Minibinder design against a CBS domain-containing protein

The starting design was a 72-residue, four-helix minibinder set against a largely helical face of a CBS domain-containing protein. Every structure and outcome here was computed, so even believable effects on binding remain untested predictions.

Target sequence: MFTIEAIMSTELVTVAPSASLAEARSLLHKHRIHHLPVVNAGNDLVGLITLTDLLAATDSKLRDSDSRIHATDICITEVMVTDVITVDARASLRQAALFIEKHKIGCLPVISNGKLEGIITDTDFVAVAINLLEMLEETEQDDEDLDDDGDDVEYQESA

Starting binder sequence: SFKDLKFDEDMLFDIFILLKSFAKNKDIDEILKRVPDPEKAEKLKKFFRFLISIEEEDFEELVKFFFRKLNQ

This is the structural model for those sequences.
């Protein structure tokens, strides 16, 4: 049986619960990602920050012109989602598809034995589709002059 | 990695179900604006719209086509 482990991103960018909103924003920008898992020292998933939620929270929490509140002063626990929908690493692709359709989610953390093992996002689904179509193109082309290791798809990877 | 896998028909079927479910629940046009190659983005749009347009019961022909091409 083919499982979601085959498509999930395992090179994760994560953040500790003690981090500030500014630190989370920096990581999202630096790594060009839209979802940032919040994990404790034991690698337990305690929350999830999306770029959309972070930007909305930045506008809301920094609006007061008389306030000296900066993004460095806001803890990410004030803005993270804590009731995070996840999937087990051993789930089948079919089980994951049903879960995505039922919950209409854009980011799906993958858990094994209570620990964060990976994440599935829109970028990963697009990557699966790209990989399938590119593999078909490779079987159809006689003149091979492309550099496969020069993958120029620079759109951001998930963490 | 995904590219190193030997695909059988059941795996391809499950992948297409997953991709169709993704495409049905997302604004594909918006997501694919992030793909920098416009020719690749257009191929992806056509592929996702095709998956939405066919019933899962009719995936058998698609799976057979992809299976032959990917395991030549």
């Amino acid at each position: 049986m083919f499982t979601i482990e085959a498509i999930m991103s395992t090179e994760l960018v994560t953040v500790a619960p003690s981090a500030s909103l500014a630190e989370a924003r920096s990581l999202l920008h630096k790594h060009r990602i839209h979802h940032l898992p919040v994990v404790n020292a034991g690698n337990d998933l305690v929350g999830l920050i999306t770029l959309t939620d972070l930007l909305a929270a930045t506008d809301s929490k920094l609006r007061d012109s008389d306030s000296r509140i900066h993004a460095t002063d806001i803890c990410i626990t004030e803005v993270m989602v804590t009731d995070v929908i996840t999937v087990d690493a051993r789930a089948s692709l079919r089980q994951a598809a049903l879960f995505i359709e039922k919950h209409k989610i854009g980011c799906l953390p993958v858990i094994s034995n209570g620990k964060l093992e990976g994440i599935i996002t829109d970028t990963d689904f697009v990557a699966v589709a790209i990989n399938l179509l590119e593999m078909l193109e490779e079987t159809e082309q006689d003149d091979e002059d492309l550099d496969d290791d020069g993958d120029d798809v620079e759109y951001q990877e998930s963490a | 990695s995904f590219k190193d896998l030997k695909f059988d028909e059941d795996m391809l079927f499950d992948i297409f179900i997953l991709l169709k479910s993704f495409a049905k629940n997302k604004d594909i046009d918006e997501i694919l604006k992030r793909v920098p190659d416009p020719e690749k983005a257009e191929k992806l749009k056509k592929f996702f719209r095709f998956l939405i347009s066919i019933e899962e019961e009719d995936f058998e022909e698609l799976v057979k086509f992809f299976f032959r091409k990917l395991n030549q």

The binder's first helix laid L18, L19 and F22 across a mostly nonpolar patch that included target A96, A97, F125, V126, V128 and A129. Its third helix followed target A129 to E137, and its fourth reached target M135 and L136. Salt bridges around this core included binder D14 to target R94 and binder K26 to target D122. All mutations below were in the binder, each design being built on and compared with the baseline, the best design up to that point.

Design 1. L19Y/R34I was far less likely to bind than the start, by the model. L19 had rested against target V128 and A129, and R34 against target H34, but the variant could not be placed reliably. Tyrosine may have been too bulky and polar for the first site, although the two mutations were not separated.

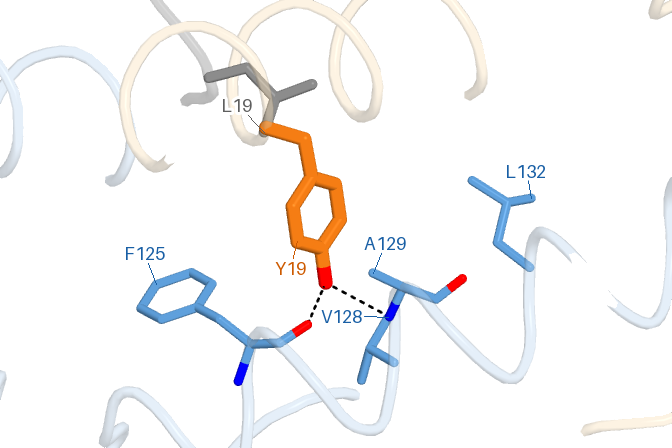
L19Y near target F125, V128, A129 and L132, with the old side chain in gray, the new one in orange and target residues in blue. Throughout, dashed lines are the polar contacts of just the one model drawn; a bond that most other predictions lack is treated as absent in the text.

Design 2. S21A/K40L was predicted to boost binding and became the baseline. In the first helix, A21 kept serine's contact with target A97 and added target E101. In the third, L40 stayed against target I130 but gave up lysine's salt bridge to target E134. Binder L19 also gained target F125, while binder F2 lost the target's own F2. Alanine favors helices and leucine suits a nonpolar neighbor, so either mutation could have helped.

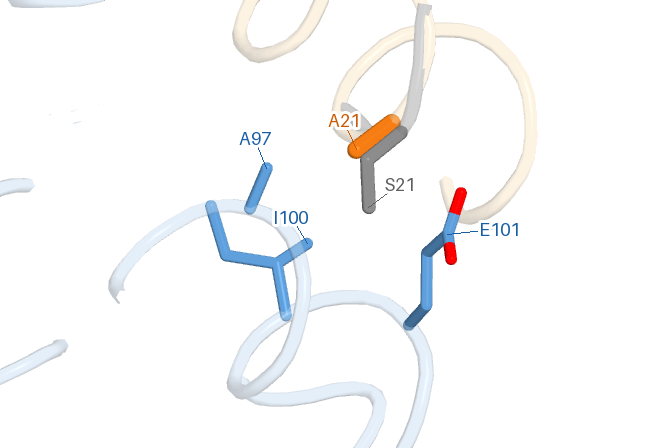
S21A beside target A97, I100 and E101.

Design 3. D4N/D14G left predicted binding about the same, and the baseline stood. Loop position 4 had no lasting target contact with either residue. G14 lost the salt bridge to target R94 and only grazed target L93, while binder A21 picked up target I100. The bridge seemed dispensable in this setting.

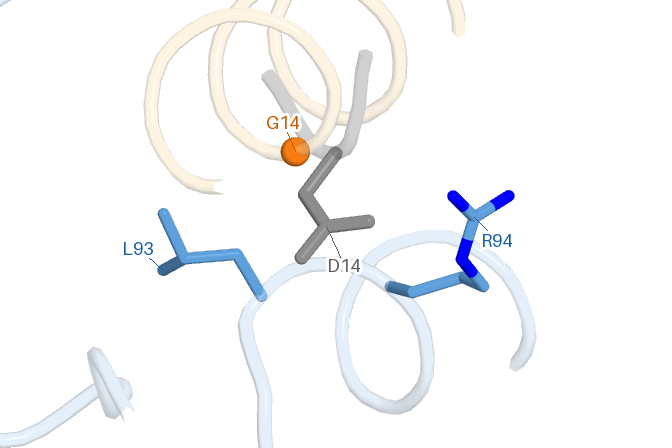
D14G with target L93 and R94.

Design 4. F66M made no appreciable difference to modelled binding and was not kept. Methionine met target L136 from the fourth helix as phenylalanine had, suggesting that a ring was unnecessary. Binder L70 gained target L136, and binder L19 lost target F125.

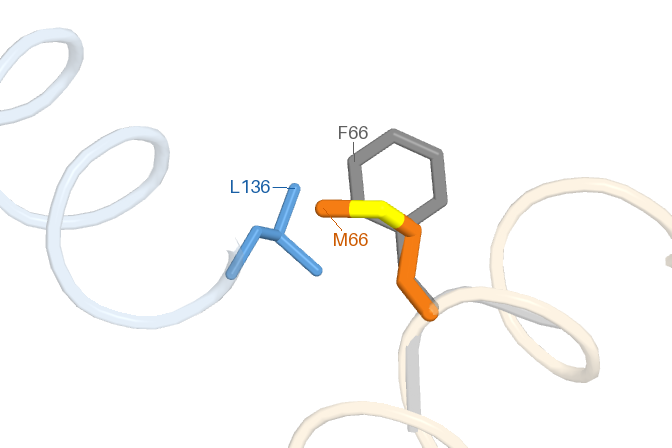
F66M next to target L136.

Design 5. With F7L/K26H, the model found binding about as likely as before, so the baseline was unchanged. Both positions lay in loops. F7 had leaned on target M135, whereas L7 only brushed target L132 and M135. H26 kept the hydrogen bond to the backbone of target I105 and nestled against that residue, which may have offset losing the salt bridge to target D122.

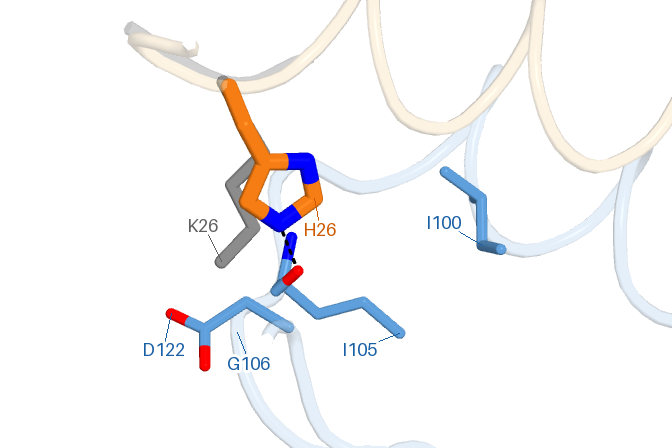
K26H among target I100, I105, G106 and D122.

Design 6. K3R/L18Q was predicted to diminish binding and was dropped. K3 had no persistent contact in the baseline, while R3 hydrogen-bonded to target N131, touched target M135 and formed salt bridges with target E134 and E138. Q18, however, left leucine's site on target A96, A97 and F125 for target L93 and R94. Binder D14 lost target L93, and binder A21 lost target A97. A polar amide in the nonpolar core probably cost more than the new edge contacts returned, though neither mutation was tested alone.

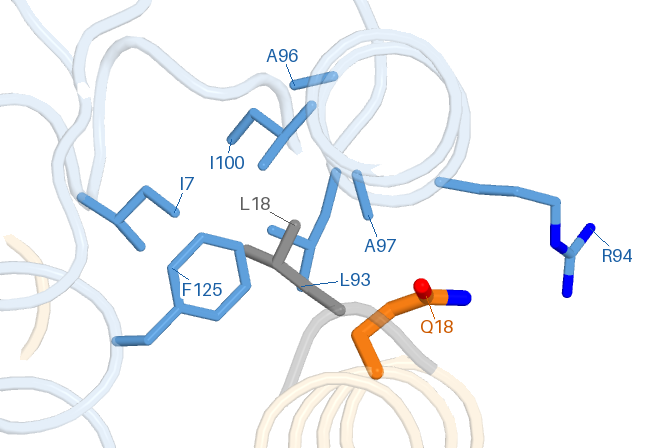
L18Q with target residues including L93, R94, A96, A97 and F125.

Design 7. K26R made the binder more likely to bind, by the model, and was carried forward in the new baseline. Arginine preserved the salt bridge to target D122, moved the backbone hydrogen bond from target I105 to K104, and lay against target I105 and G106. Its long side chain and broad guanidinium group apparently combined the charge pairing of lysine with the loop contact seen for histidine.

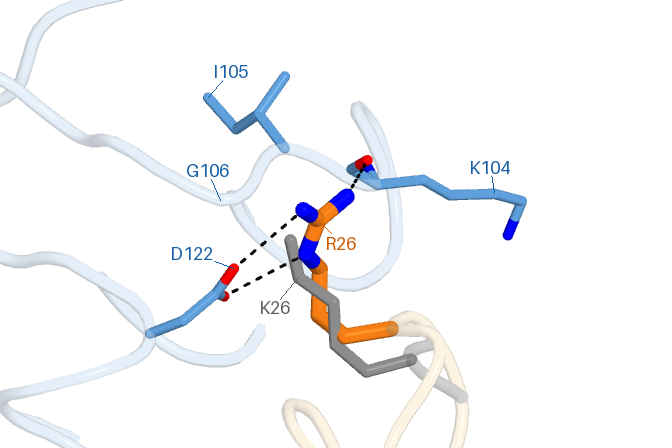
K26R with target K104, I105, G106 and D122.

Design 8. I17F had little effect on predicted binding and was not adopted. Isoleucine had only skimmed target A97 from the first helix, while phenylalanine covered target R94 and A97. A salt bridge also appeared between binder K69 and target D143. The added contacts brought no evident benefit.

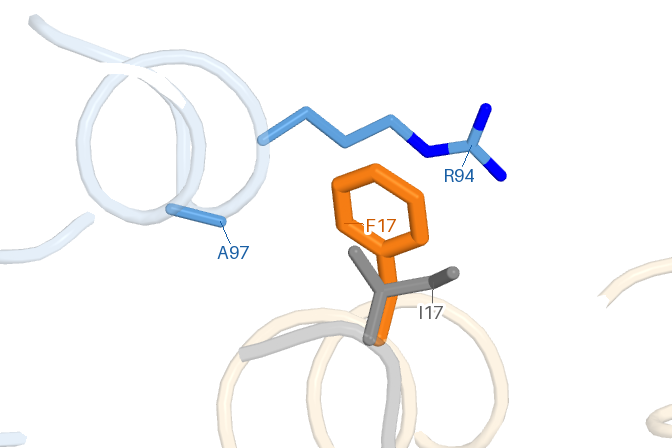
I17F alongside target R94 and A97.

Design 9. F7Y/L18R was predicted to diminish binding sharply, and the baseline stayed. F7 had contacted target M135 and L18 had sat on target A96, A97 and F125, but the variant gave no dependable complex. A charge in the core looked more disruptive than a hydroxyl on a loop residue, though this pair alone could not establish that.

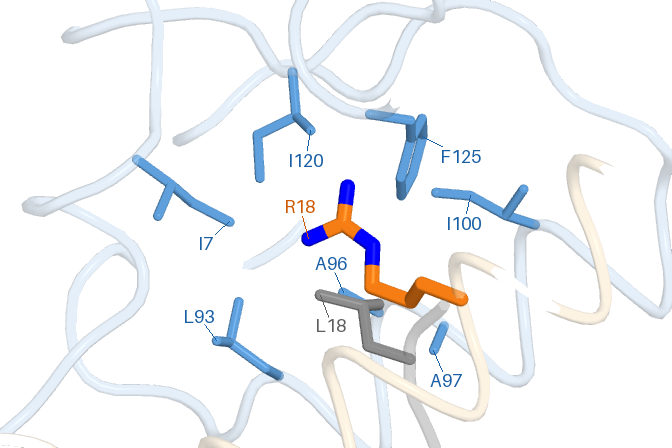
L18R near target L93, A96, A97, I100 and F125.

Design 10. L18R by itself was far less likely to bind, by the model, and was discarded. Again no reliable binding mode emerged, so this mutation was sufficient for the loss. Target A96, A97 and F125 offered nonpolar surface that could not readily compensate for burying a charge, a reading that also fitted the glutamine in design 6.

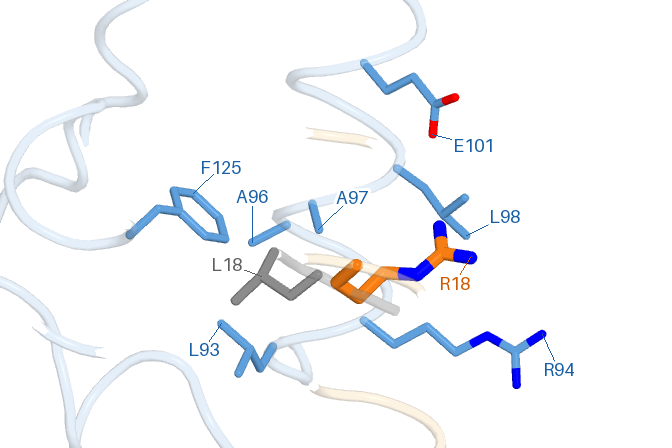
L18R with target R94, A96, A97, E101 and F125.

Design 11. L70M left the predicted likelihood of binding essentially level and was not retained. Both side chains met target M135 from the fourth helix, as might be expected of nonpolar residues of similar size.

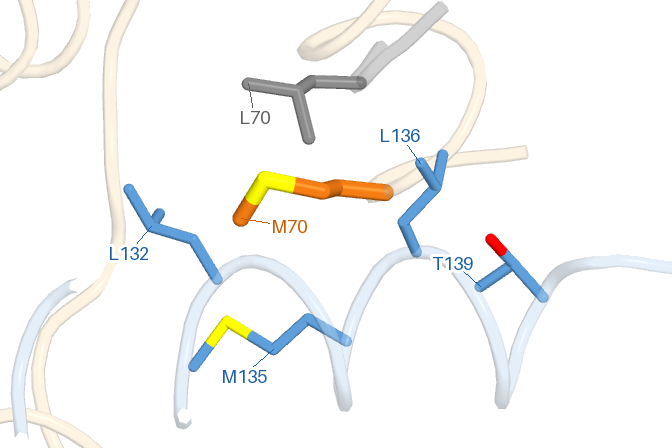
L70M beside target L132, M135, L136 and T139.

Design 12. F66L neither boosted nor diminished predicted binding noticeably, so phenylalanine stayed. In this baseline F66 only just reached target L136, and leucine made firmer contact. Together with the methionine result, this suggested a tolerant position.

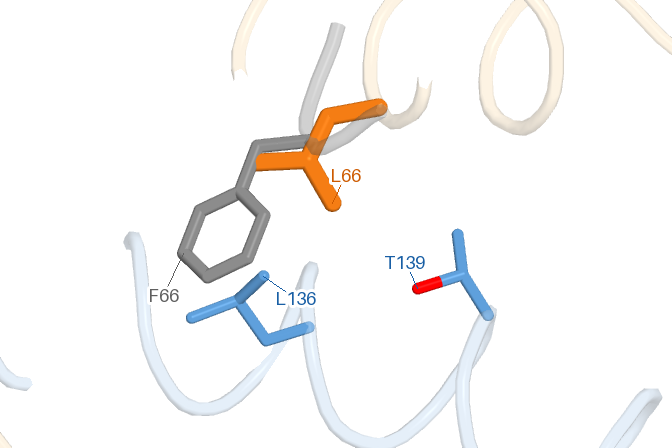
F66L near target L136 and T139, with the old binder overlaid on the new pose.

Design 13. For F13W/L18R, the model predicted a steep fall in binding, and the pair was set aside. F13 had lain against target R94, near the core site of binder L18, but the new complex was too uncertain to interpret. L18R alone had done similar damage, so little could be learned about tryptophan except that it offered no rescue.

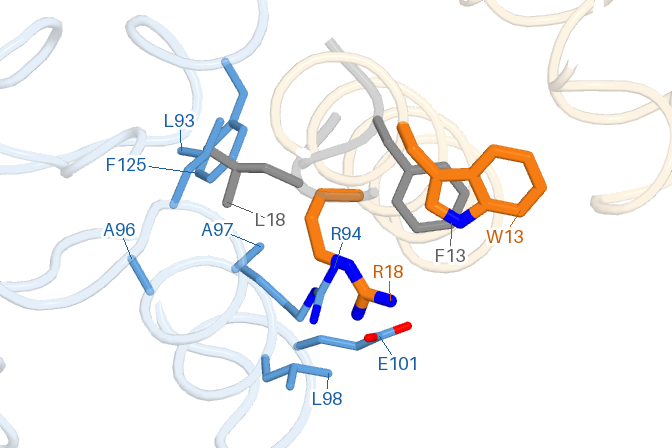
L18R and F13W with target L93, R94, A96, A97 and F125.

Design 14. R34D was about as likely to bind as the baseline, by the model, and was not taken up. The shorter aspartate in the second helix kept only a faint contact with target H34, and binder N25 lost target E101. Tolerance of a charge reversal here pointed toward L19Y as the problem in design 1, without proving it.

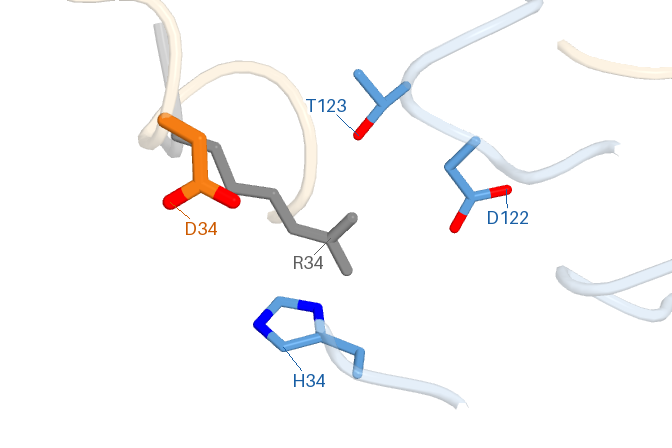
R34D with target H34, D122 and T123.

Design 15. L70Y produced no clear shift in predicted binding, leaving the baseline in place. Tyrosine kept the contact with target M135, while binder F66 gained target M135 and binder K69 gained target T139. This end of the interface seemed to have room for a larger residue without rewarding it.

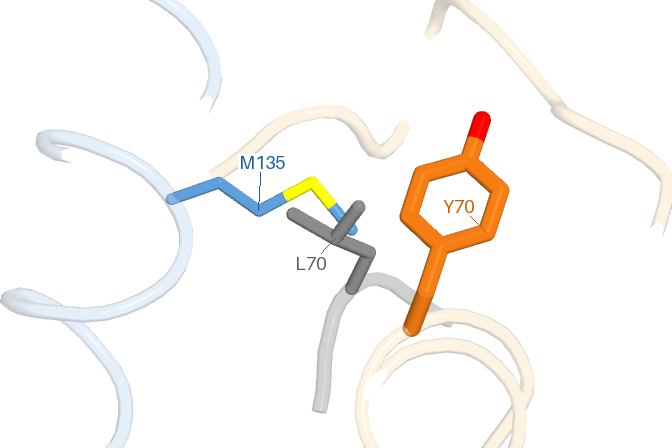
L70Y next to target M135, with the old binder superimposed on the new pose.

Design 16. I15W/F22H was predicted to diminish binding greatly and was rejected. I15 had touched target F2, whereas W15 lay against target L93 and V128. H22 kept target F125 and hydrogen-bonded to target D122, but lost phenylalanine's contact with target V126. Binder R26 lost its hydrogen bond to target K104 and its contact with target I105. Target E101 traded binder N25 for a salt bridge with binder K24, and came close to the like-charged binder E56. Extra bulk at 15, polarity at 22, or both may have unsettled the first helix and the loop after it.

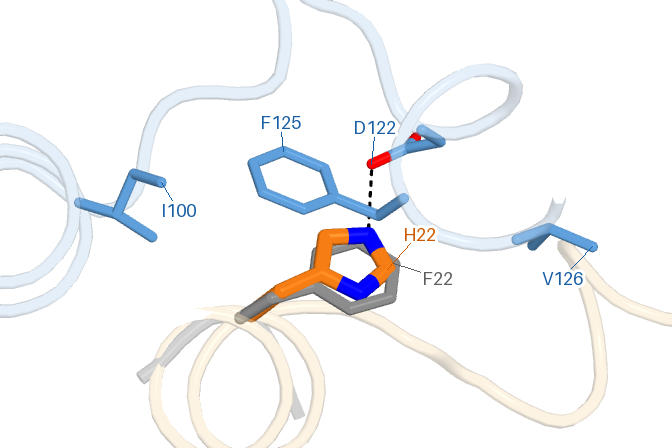
F22H among target I100, D122, F125 and V126.

Design 17. L44I left modelled binding roughly unchanged and was not carried forward. Leucine had spanned target A129, I130 and L133 from the third helix, while isoleucine held only target I130. The contacts did not explain why this cost so little.

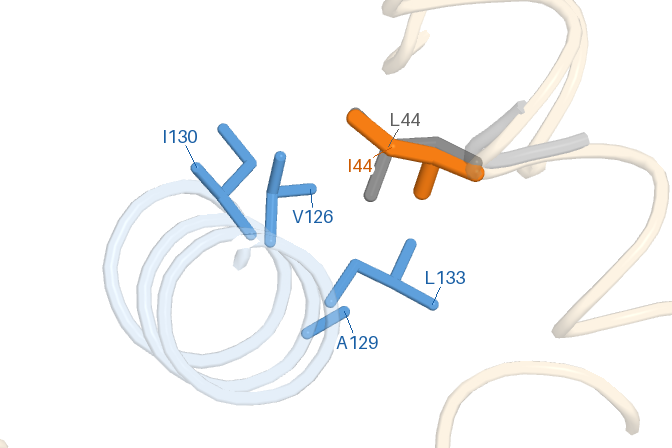
L44I with target V126, A129, I130 and L133.

Design 18. L18R/F22M was much less likely to bind, by the model, and did not replace the baseline. Both original residues had rested on target F125, with F22 also reaching target D122 and V126. The variant found no trustworthy placement, as with every design containing L18R, so methionine's own effect remained unknown.

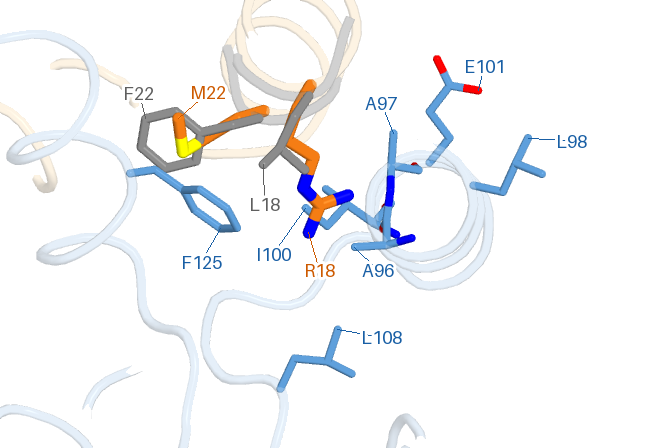
L18R and F22M near target A96, A97, I100, E101 and F125, with the variant overlaid on the earlier design's pose.

The best design overall was design 7, carrying S21A/K26R/K40L. Its interface was modelled with confidence, and it was predicted to be far more likely to bind than the start.

Final binder sequence: SFKDLKFDEDMLFDIFILLKAFAKNRDIDEILKRVPDPELAEKLKKFFRFLISIEEEDFEELVKFFFRKLNQ

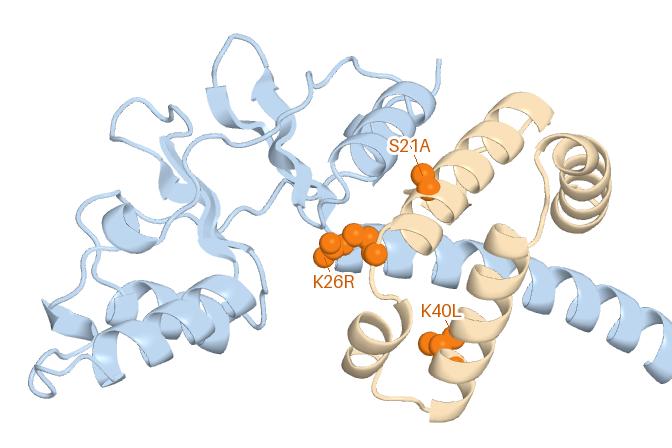
The final complex, with the target in pale blue, the binder in pale orange and the side chains changed from the start as orange spheres.

For this target, the predictions favored a nonpolar core on the binder's first helix: leucine at 18 against target A96, A97 and F125, leucine at 19 against target F125, V128 and A129, and phenylalanine at 22 against target F125 and V126. Beside that core they favored arginine at binder 26, linking target D122 to the target's K104 to G106 loop. A small alanine at binder 21 and a leucine at binder 40, facing target I130, were favored as a pair. Binder L44, F47 and F48 extended the nonpolar surface along target A129 to L133, though only 44 was varied. Binder positions 17, 34, 66 and 70 tolerated changes without predicted gain. The clearest thing to avoid was arginine at binder 18. Glutamine there, tyrosine at 19, tryptophan at 15 and histidine at 22 were also suspect, although each was tried only alongside another mutation.